# Nanobody mutations against transcription factor Pcc1

The target is transcription factor Pcc1 from leotiomyceta: MAIDASQSDFPCSLVIHVPLLDQRLASIAMRALQVDAELSPLVRREFALVSPGAVNGQTIEGDDGFQDIHKTVLRTQYHATTNRMLRVAVNGFIESLGVVLQVVGELDEDILHSGS

The starting nanobody, numbered sequentially along its chain: EVQLVESGGGLVQPGGSLTLSCAASGFTSSIYITAWYRQAPGKKRELVAGIYINGRTKYADSVKGRFTISRDNAKNSVYLQMNSLRAEDTAVYYCAAFKLTTVDNDKLDYWGQGTLVTVSS

In silico complex, binder last:
Amino acid sequence: MAIDASQSDFPCSLVIHVPLLDQRLASIAMRALQVDAELSPLVRREFALVSPGAVNGQTIEGDDGFQDIHKTVLRTQYHATTNRMLRVAVNGFIESLGVVLQVVGELDEDILHSGS
Amino acid sequence: EVQLVESGGGLVQPGGSLTLSCAASGFTSSIYITAWYRQAPGKKRELVAGIYINGRTKYADSVKGRFTISRDNAKNSVYLQMNSLRAEDTAVYYCAAFKLTTVDNDKLDYWGQGTLVTVSS
């Protein structure tokens, strides 16, 4: 209705799923990206943590939905006024994600074994 | 068609070394994370090591200092060097590749068939 992001003002949309190796890292990554907020009035975005089963269309019967330990995928939904703006937003997201993964790795790893 | 093919598994003595390889083919876009998982009989599959597209790595605590993950982009291959092997490392080792998806229900992850590593005297 009035809040539907598919209305004529923001007709272009896509979802990015970022698979991370555990729920703690996914949560930290999401919070870090939320601070690096999208400021363009031509783009809107929403974040969620989901299980890999939910992304692949699998039933979540084997995943414990009442525990967040299996929500290892960061889901980011973008809505934009044009496809060009959508692609700009995705490119910016990928750049920000690269920075976040550097920070998250340093907080959770004792030693870095490969050059970045 | 996307494929991941593991190789290098086998029988090895405790304290020995083994190198696992994972060759990727059929991918038309960048792989964001490549990782090794393992599953021993009666246990859940567990992460062993992962390498991100930017080169950062993550290791399970049980293998830190003994295993090293590396990547050769020219060969589209990822390797797991396993040193100081112990009986508890016995498992089927799976290569997994994770891509960013841009639509719901797109395939997020790809898995190989697995390669058996047995550590016994």
């Amino acid at each position: 209705m009035a809040i539907d992001a598919s209305q004529s003002d923001f007709p272009c949309s896509l979802v990015i799923h970022v698979p991370l190796l555990d729920q703690r890292l996914a949560s930290i990554a999401m919070r870090a990206l939320q601070v690096d907020a999208e400021l363009s009035p031509l783009v809107r975005r929403e974040f969620a943590l989901v299980s890999p089963g939910a992304v692949n269309g699998q039933t979540i019967e084997g995943d414990d939905g009442f525990q967040d330990i299996h929500k290892t995928v960061l889901r980011t939904q973008y809505h934009a006024t044009t496809n060009r703006m959508l692609r700009v937003a995705v490119n910016g997201f990928i750049e920000s994600l690269g920075v976040v993964l550097q920070v998250v790795g340093e907080l959770d790893e004792d030693i870095l074994h490969s050059g970045s | 068609e996307v494929q991941l093919v593991e190789s290098g598994g086998g029988l090895v003595q405790p304290g020995g070394s083994l190198t696992l390889s994972c060759a990727a083919s059929g991918f038309t876009s960048s792989i964001y994370i490549t990782a090794w998982y393992r599953q021993a009989p009666g246990k859940k599959r567990e992460l062993v090591a992962g390498i991100y597209i930017n080169g950062r790595t993550k290791y399970a605590d049980s293998v830190k200092g003994r295993f090293t993950i590396s990547r050769d982009n020219a060969k589209n291959s990822v390797y797991l060097q396993m040193n100081s092997l112990r009986a508890e490392d016995t498992a089927v080792y799976y290569c997994a590749a994770f891509k960013l998806t841009t639509v719901d229900n797109d395939k997020l992850d790809y898995w190989g068939q697995g390669t058996l590593v047995t550590v016994s005297s």

All structures and outcomes here are computed predictions about the binding interface, not measurements.

## L108->D

Q: Does L108->D cost us anything in binding to the target?

A: Yes, predicted binding weakens. In the binder's CDR3 loop, L108 rests against target P19, V55 and V73, and its backbone hydrogen-bonds to target N56. The aspartate candidate cannot be placed reliably, plausibly because a charge is costly to bury among these nonpolar residues.

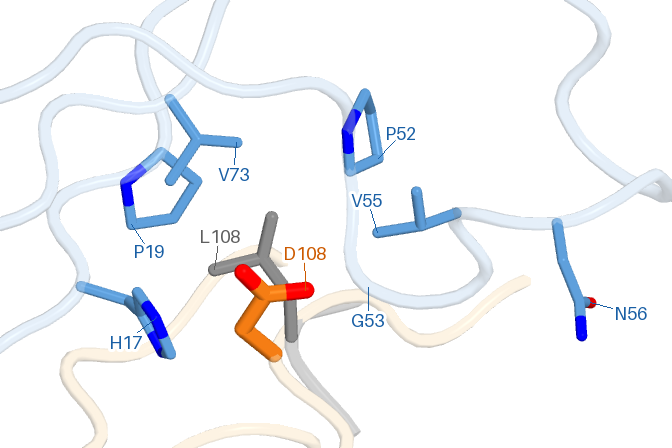
L108->D near target P19, V55, N56 and V73, with the old side chain gray, the new one orange and target residues blue. Here and below, any dashes link polar atoms that lie close in one sampled model; the discussion ignores those that don't recur across predictions.

## N105->D

Q: Is the interaction likely to be reinforced by N105->D?

A: No, it is predicted to be undermined. CDR3 residue N105 shares a backbone hydrogen bond with target V55, while the candidate has no dependable pose. Aspartate is nearly the same shape as asparagine, so its charge is the likely problem.

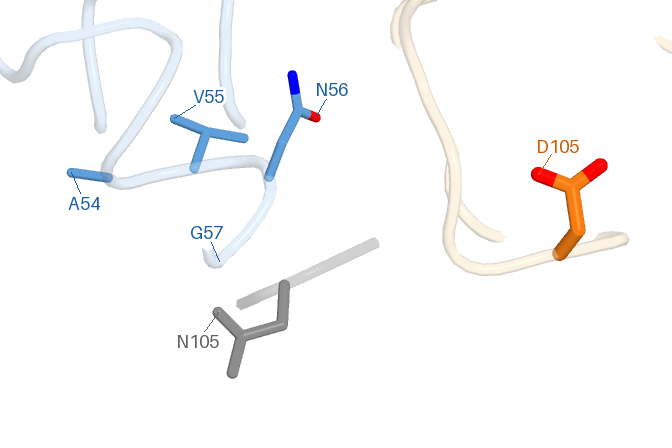
N105->D laid onto the earlier design's pose, beside target A54, V55, N56 and G57.

## G55->Q

Q: Does G55->Q leave the binder binding better or worse than the incumbent, our best design so far?

A: Worse, by prediction. G55 in CDR2 has no consistent target contact and the candidate's placement is uncertain, so contacts do not explain this. The loop may need a backbone shape that glycine adopts easily.

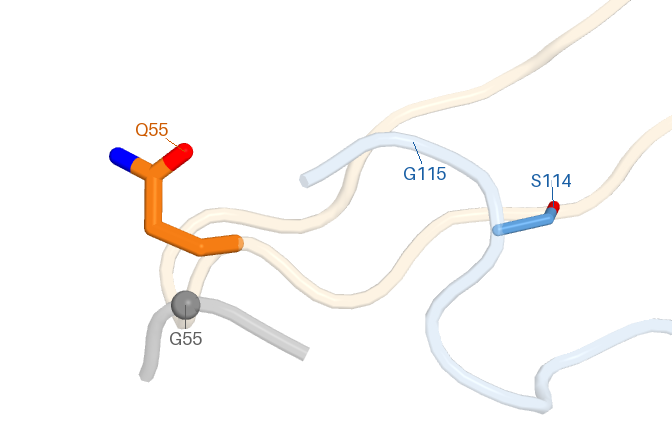
G55->Q, shown with target S114 and G115.

## G50->W

Q: Could you say whether G50->W is a favourable change for binding?

A: No, it is predicted to be unfavourable. G50 in CDR2 only grazes target L21, and tryptophan yields no trustworthy pose. Its large ring may crowd the space that this target leucine occupies.

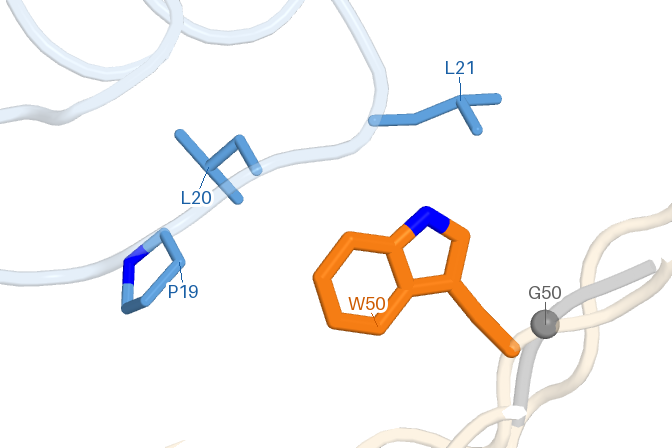
G50->W beside target P19, L20 and L21.

## Y32->V

Q: Could you tell me whether Y32->V improves affinity?

A: No, predicted affinity drops. Y32 in CDR1 lies against target V18, L97 and L101, a hydrophobic patch spanning a strand and a helix. The candidate has no reliable placement; valine, though nonpolar, is probably too short to cover the patch.

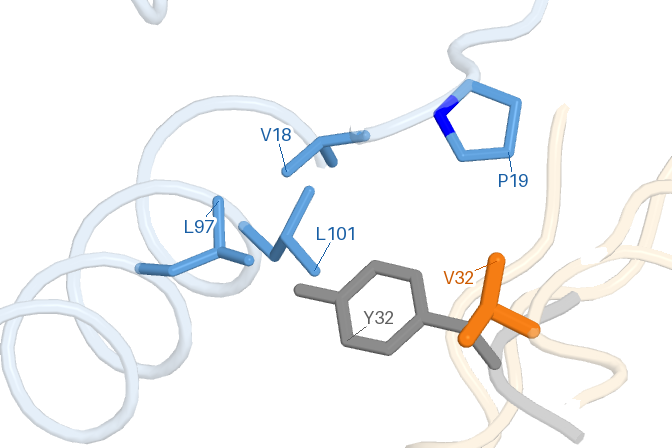
Y32->V with target V18, P19, L97 and L101.

## K107->G

Q: Is it true, as my colleague thinks, that K107->G binds more poorly than the incumbent?

A: Yes, the prediction agrees. K107 in CDR3 merely brushes target N56, and the candidate's pose is unresolved, so contacts say little. Glycine may make the loop too flexible.

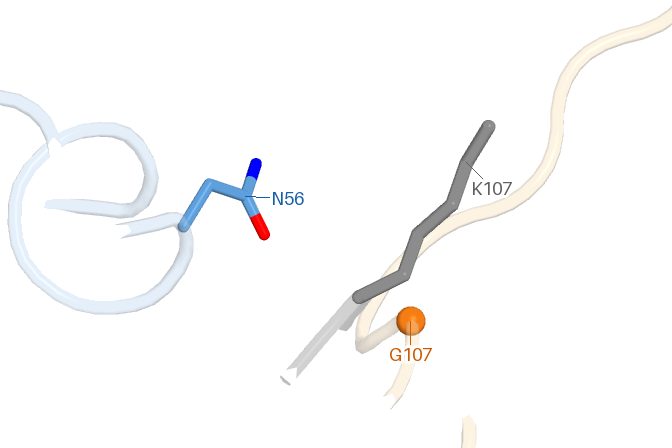
K107->G beside target N56.

## N105->Q

Q: Does N105->Q cost us any binding?

A: No, predicted binding holds, and the incumbent stays. This CDR3 position loses its backbone bond to target V55 and keeps no regular contact, while binder L108 picks up target H17. A longer neutral amide seems tolerable where aspartate is not.

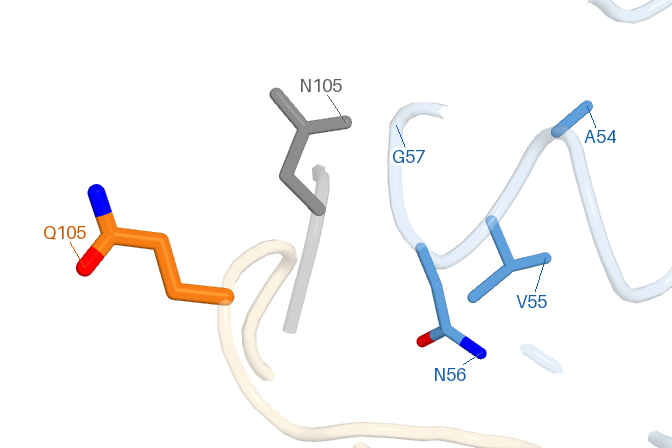
N105->Q with target A54, V55, N56 and G57.

## Y32->F

Q: Is Y32->F likely to reinforce the interaction?

A: Yes, the modelled interaction strengthens, and this candidate becomes the incumbent. Phenylalanine keeps the CDR1 contacts with target V18, L97 and L101 and adds target P19. Taken with the valine result, this suggests that the patch wants a large ring and is better off without tyrosine's polar hydroxyl.

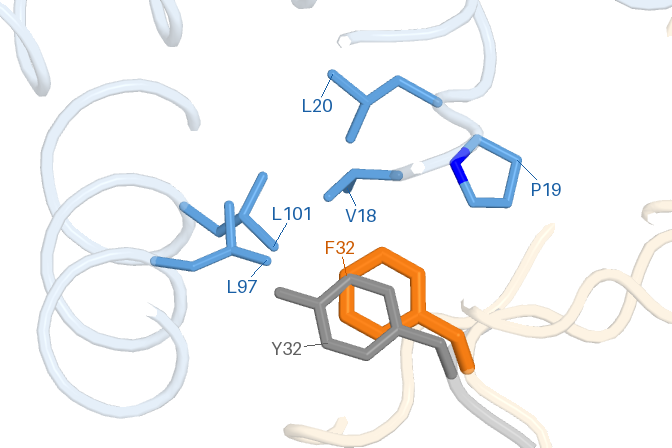
Y32->F among target V18, P19, L20, L97 and L101.

## T102->P

Q: Does T102->P leave binding better or worse than the incumbent's?

A: Far worse, by prediction. T102 in CDR3 sits against target L14, and the proline candidate finds no convincing pose. Proline restricts the backbone, so it may distort the neighbouring hydrogen bond between the backbones of binder T101 and target H17.

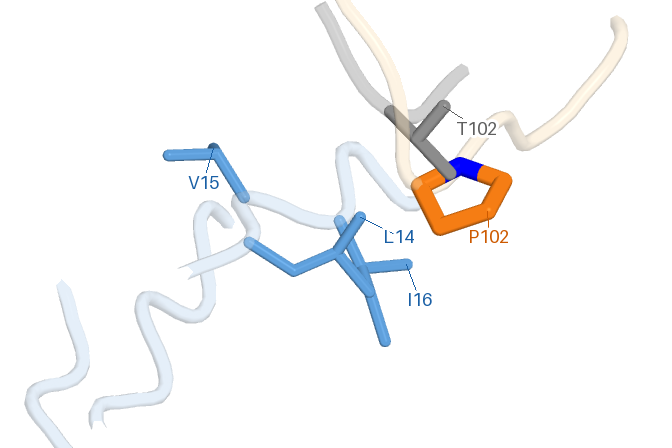
T102->P laid onto the earlier design's pose, near target L14, V15 and I16.

## R56->T

Q: Sorry to bother you, but is R56->T a favourable change?

A: Yes, it is predicted to be favourable, and it joins Y32->F in the incumbent. R56 in CDR2 leans on target G105 and hydrogen-bonds to its backbone, whereas threonine only skims target L101 and G105. Relative to the previous incumbent, binder I33 gains contact with target P19 and binder Y52 loses target L25. These shifts do not clearly explain the gain; perhaps a short, neutral side chain fits more easily beside the target helix.

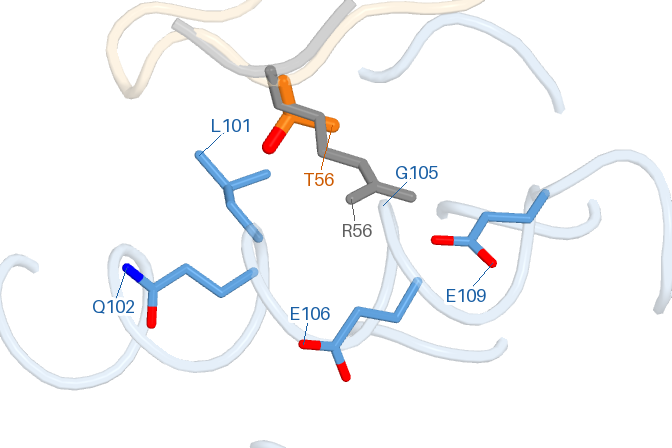
R56->T with target L101, Q102, G105, E106 and E109.

## T102->L

Q: Would you tell me whether T102->L improves affinity?

A: No, computed affinity is steady, and the mutation is not kept. The CDR3 side chain trades target L14 for I16 on the same strand, apparently an even exchange.

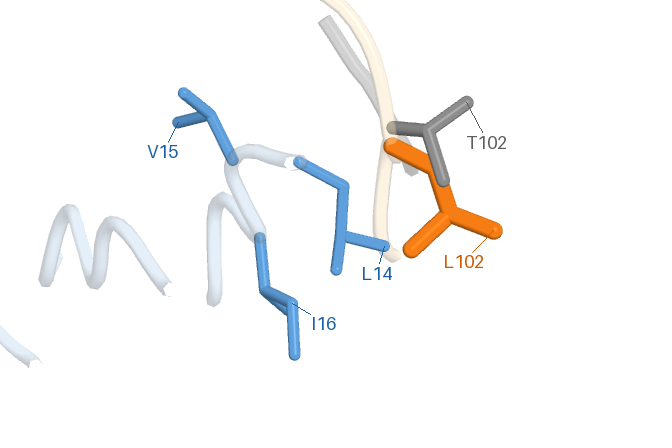
T102->L beside target L14, V15 and I16.

## F98->M

Q: My colleague thinks F98->M binds more poorly than the incumbent. What is your opinion?

A: Predicted binding is comparable, and F98 stays. Either side chain at this CDR3 position meets target P19, and binder Y52 regains target L25 in the candidate. Covering this proline seems possible without an aromatic ring.

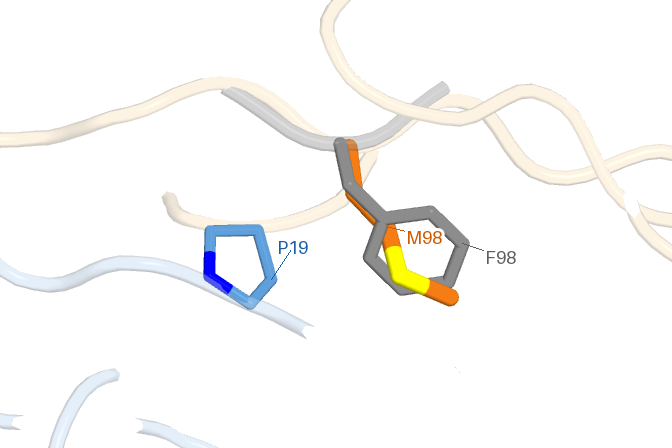
F98->M next to target P19.

## V103->Y

Q: Do we lose any binding with V103->Y?

A: No, modelled binding holds, and the incumbent is unchanged. V103 in CDR3 lightly touches target V15 and H17, while tyrosine just reaches the former. The extra bulk probably buries little additional surface.

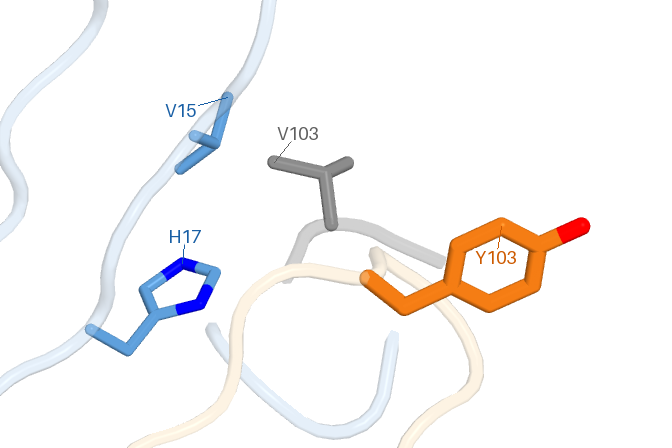
V103->Y with target V15 and H17.

## T102->F

Q: Is the interaction likely to be reinforced by T102->F?

A: Yes, it is predicted to be reinforced, and the mutation enters the incumbent. The CDR3 contact moves from target L14 to I16. Leucine makes the same switch without benefit, so the new partner alone is no explanation. The broad, flat ring may fit this strand more closely.

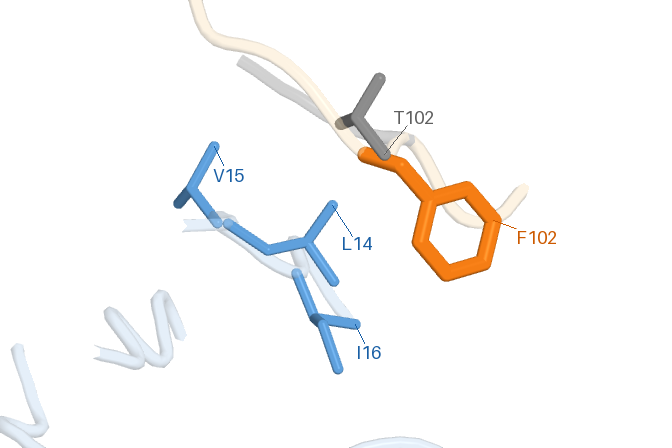
T102->F beside target L14, V15 and I16.

## N105->S

Q: Does N105->S bind better or worse than the incumbent?

A: Neither; predicted binding is about equal, so N105 stays. Serine gives up this CDR3 position's backbone bond to target V55 and its contact with target G57. The binder also loses I33's contact with target P19, D104's salt bridge to target R75 and L108's backbone bond to target N56. The contacts do not explain why these losses are tolerated.

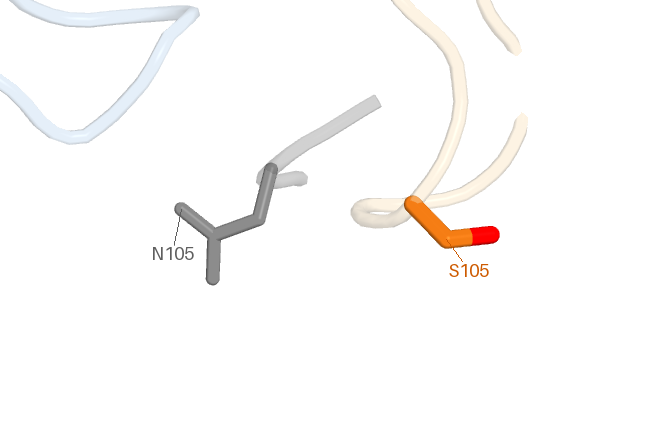
N105->S, with the old binder laid onto the new pose and no target residue near enough to draw.

## D104->S

Q: Could you say whether D104->S is favourable for binding?

A: No, it is predicted to be unfavourable, and the incumbent stands. D104 in CDR3 hydrogen-bonds to target H17 and forms a salt bridge with target R75, while serine holds no lasting contact. Binder F102 gains target I94, but the backbone bonds from binder N105 and L108 to target V55 and N56 disappear. Since N105->S sheds those same bonds and the salt bridge without penalty, the difference may lie in the bond to target H17 or in the negative charge itself.

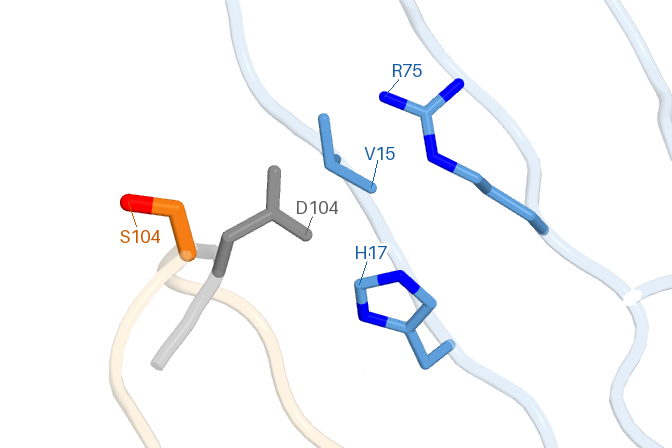
D104->S with target V15, H17 and R75.

## Y32->F/R56->T/T102->F

The best design overall carries these three mutations. It is predicted to bind far better than the start, although confidence in its modelled interface is only moderate.

Its sequence: EVQLVESGGGLVQPGGSLTLSCAASGFTSSIFITAWYRQAPGKKRELVAGIYINGTTKYADSVKGRFTISRDNAKNSVYLQMNSLRAEDTAVYYCAAFKLTFVDNDKLDYWGQGTLVTVSS

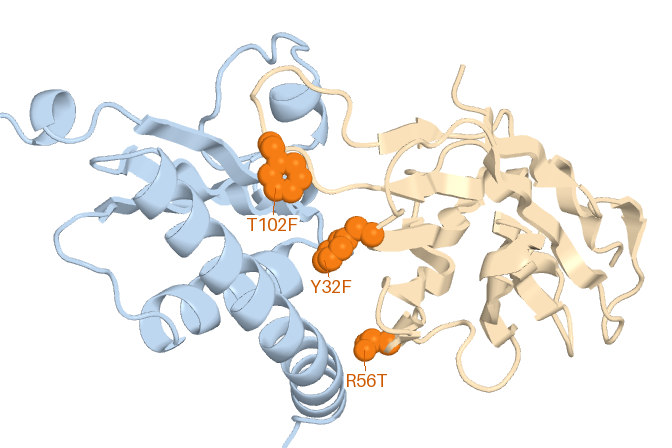
The whole complex, with the target pale blue, the binder pale orange and the Y32->F/R56->T/T102->F side chains as orange spheres.

## What Pcc1 wants from a binder

The predictions favour broad hydrophobic coverage. Binder F32 spans target V18, P19, L97 and L101, while binder I33, L47 and Y52 gather around target L21. In CDR3, L100 meets target V18 and L97, F102 covers target I16, and L108 rests on target P19, V55 and V73. Phenylalanine is the best residue tried at binder positions 32 and 102, whereas methionine serves about as well at 98.

Polar contacts complete the modelled interface. Binder T101 pairs with the backbone of target H17, and binder K58 forms a salt bridge with target D22, though neither is tested by mutation. The predictions favour aspartate at binder position 104, a neutral polar residue at 105 and threonine over arginine at 56.

They disfavour aspartate at binder positions 105 and 108, valine at 32, glycine at 107 and larger residues in place of G50 and G55. Above all, they disfavour proline at binder position 102, where CDR3 runs alongside the target strand.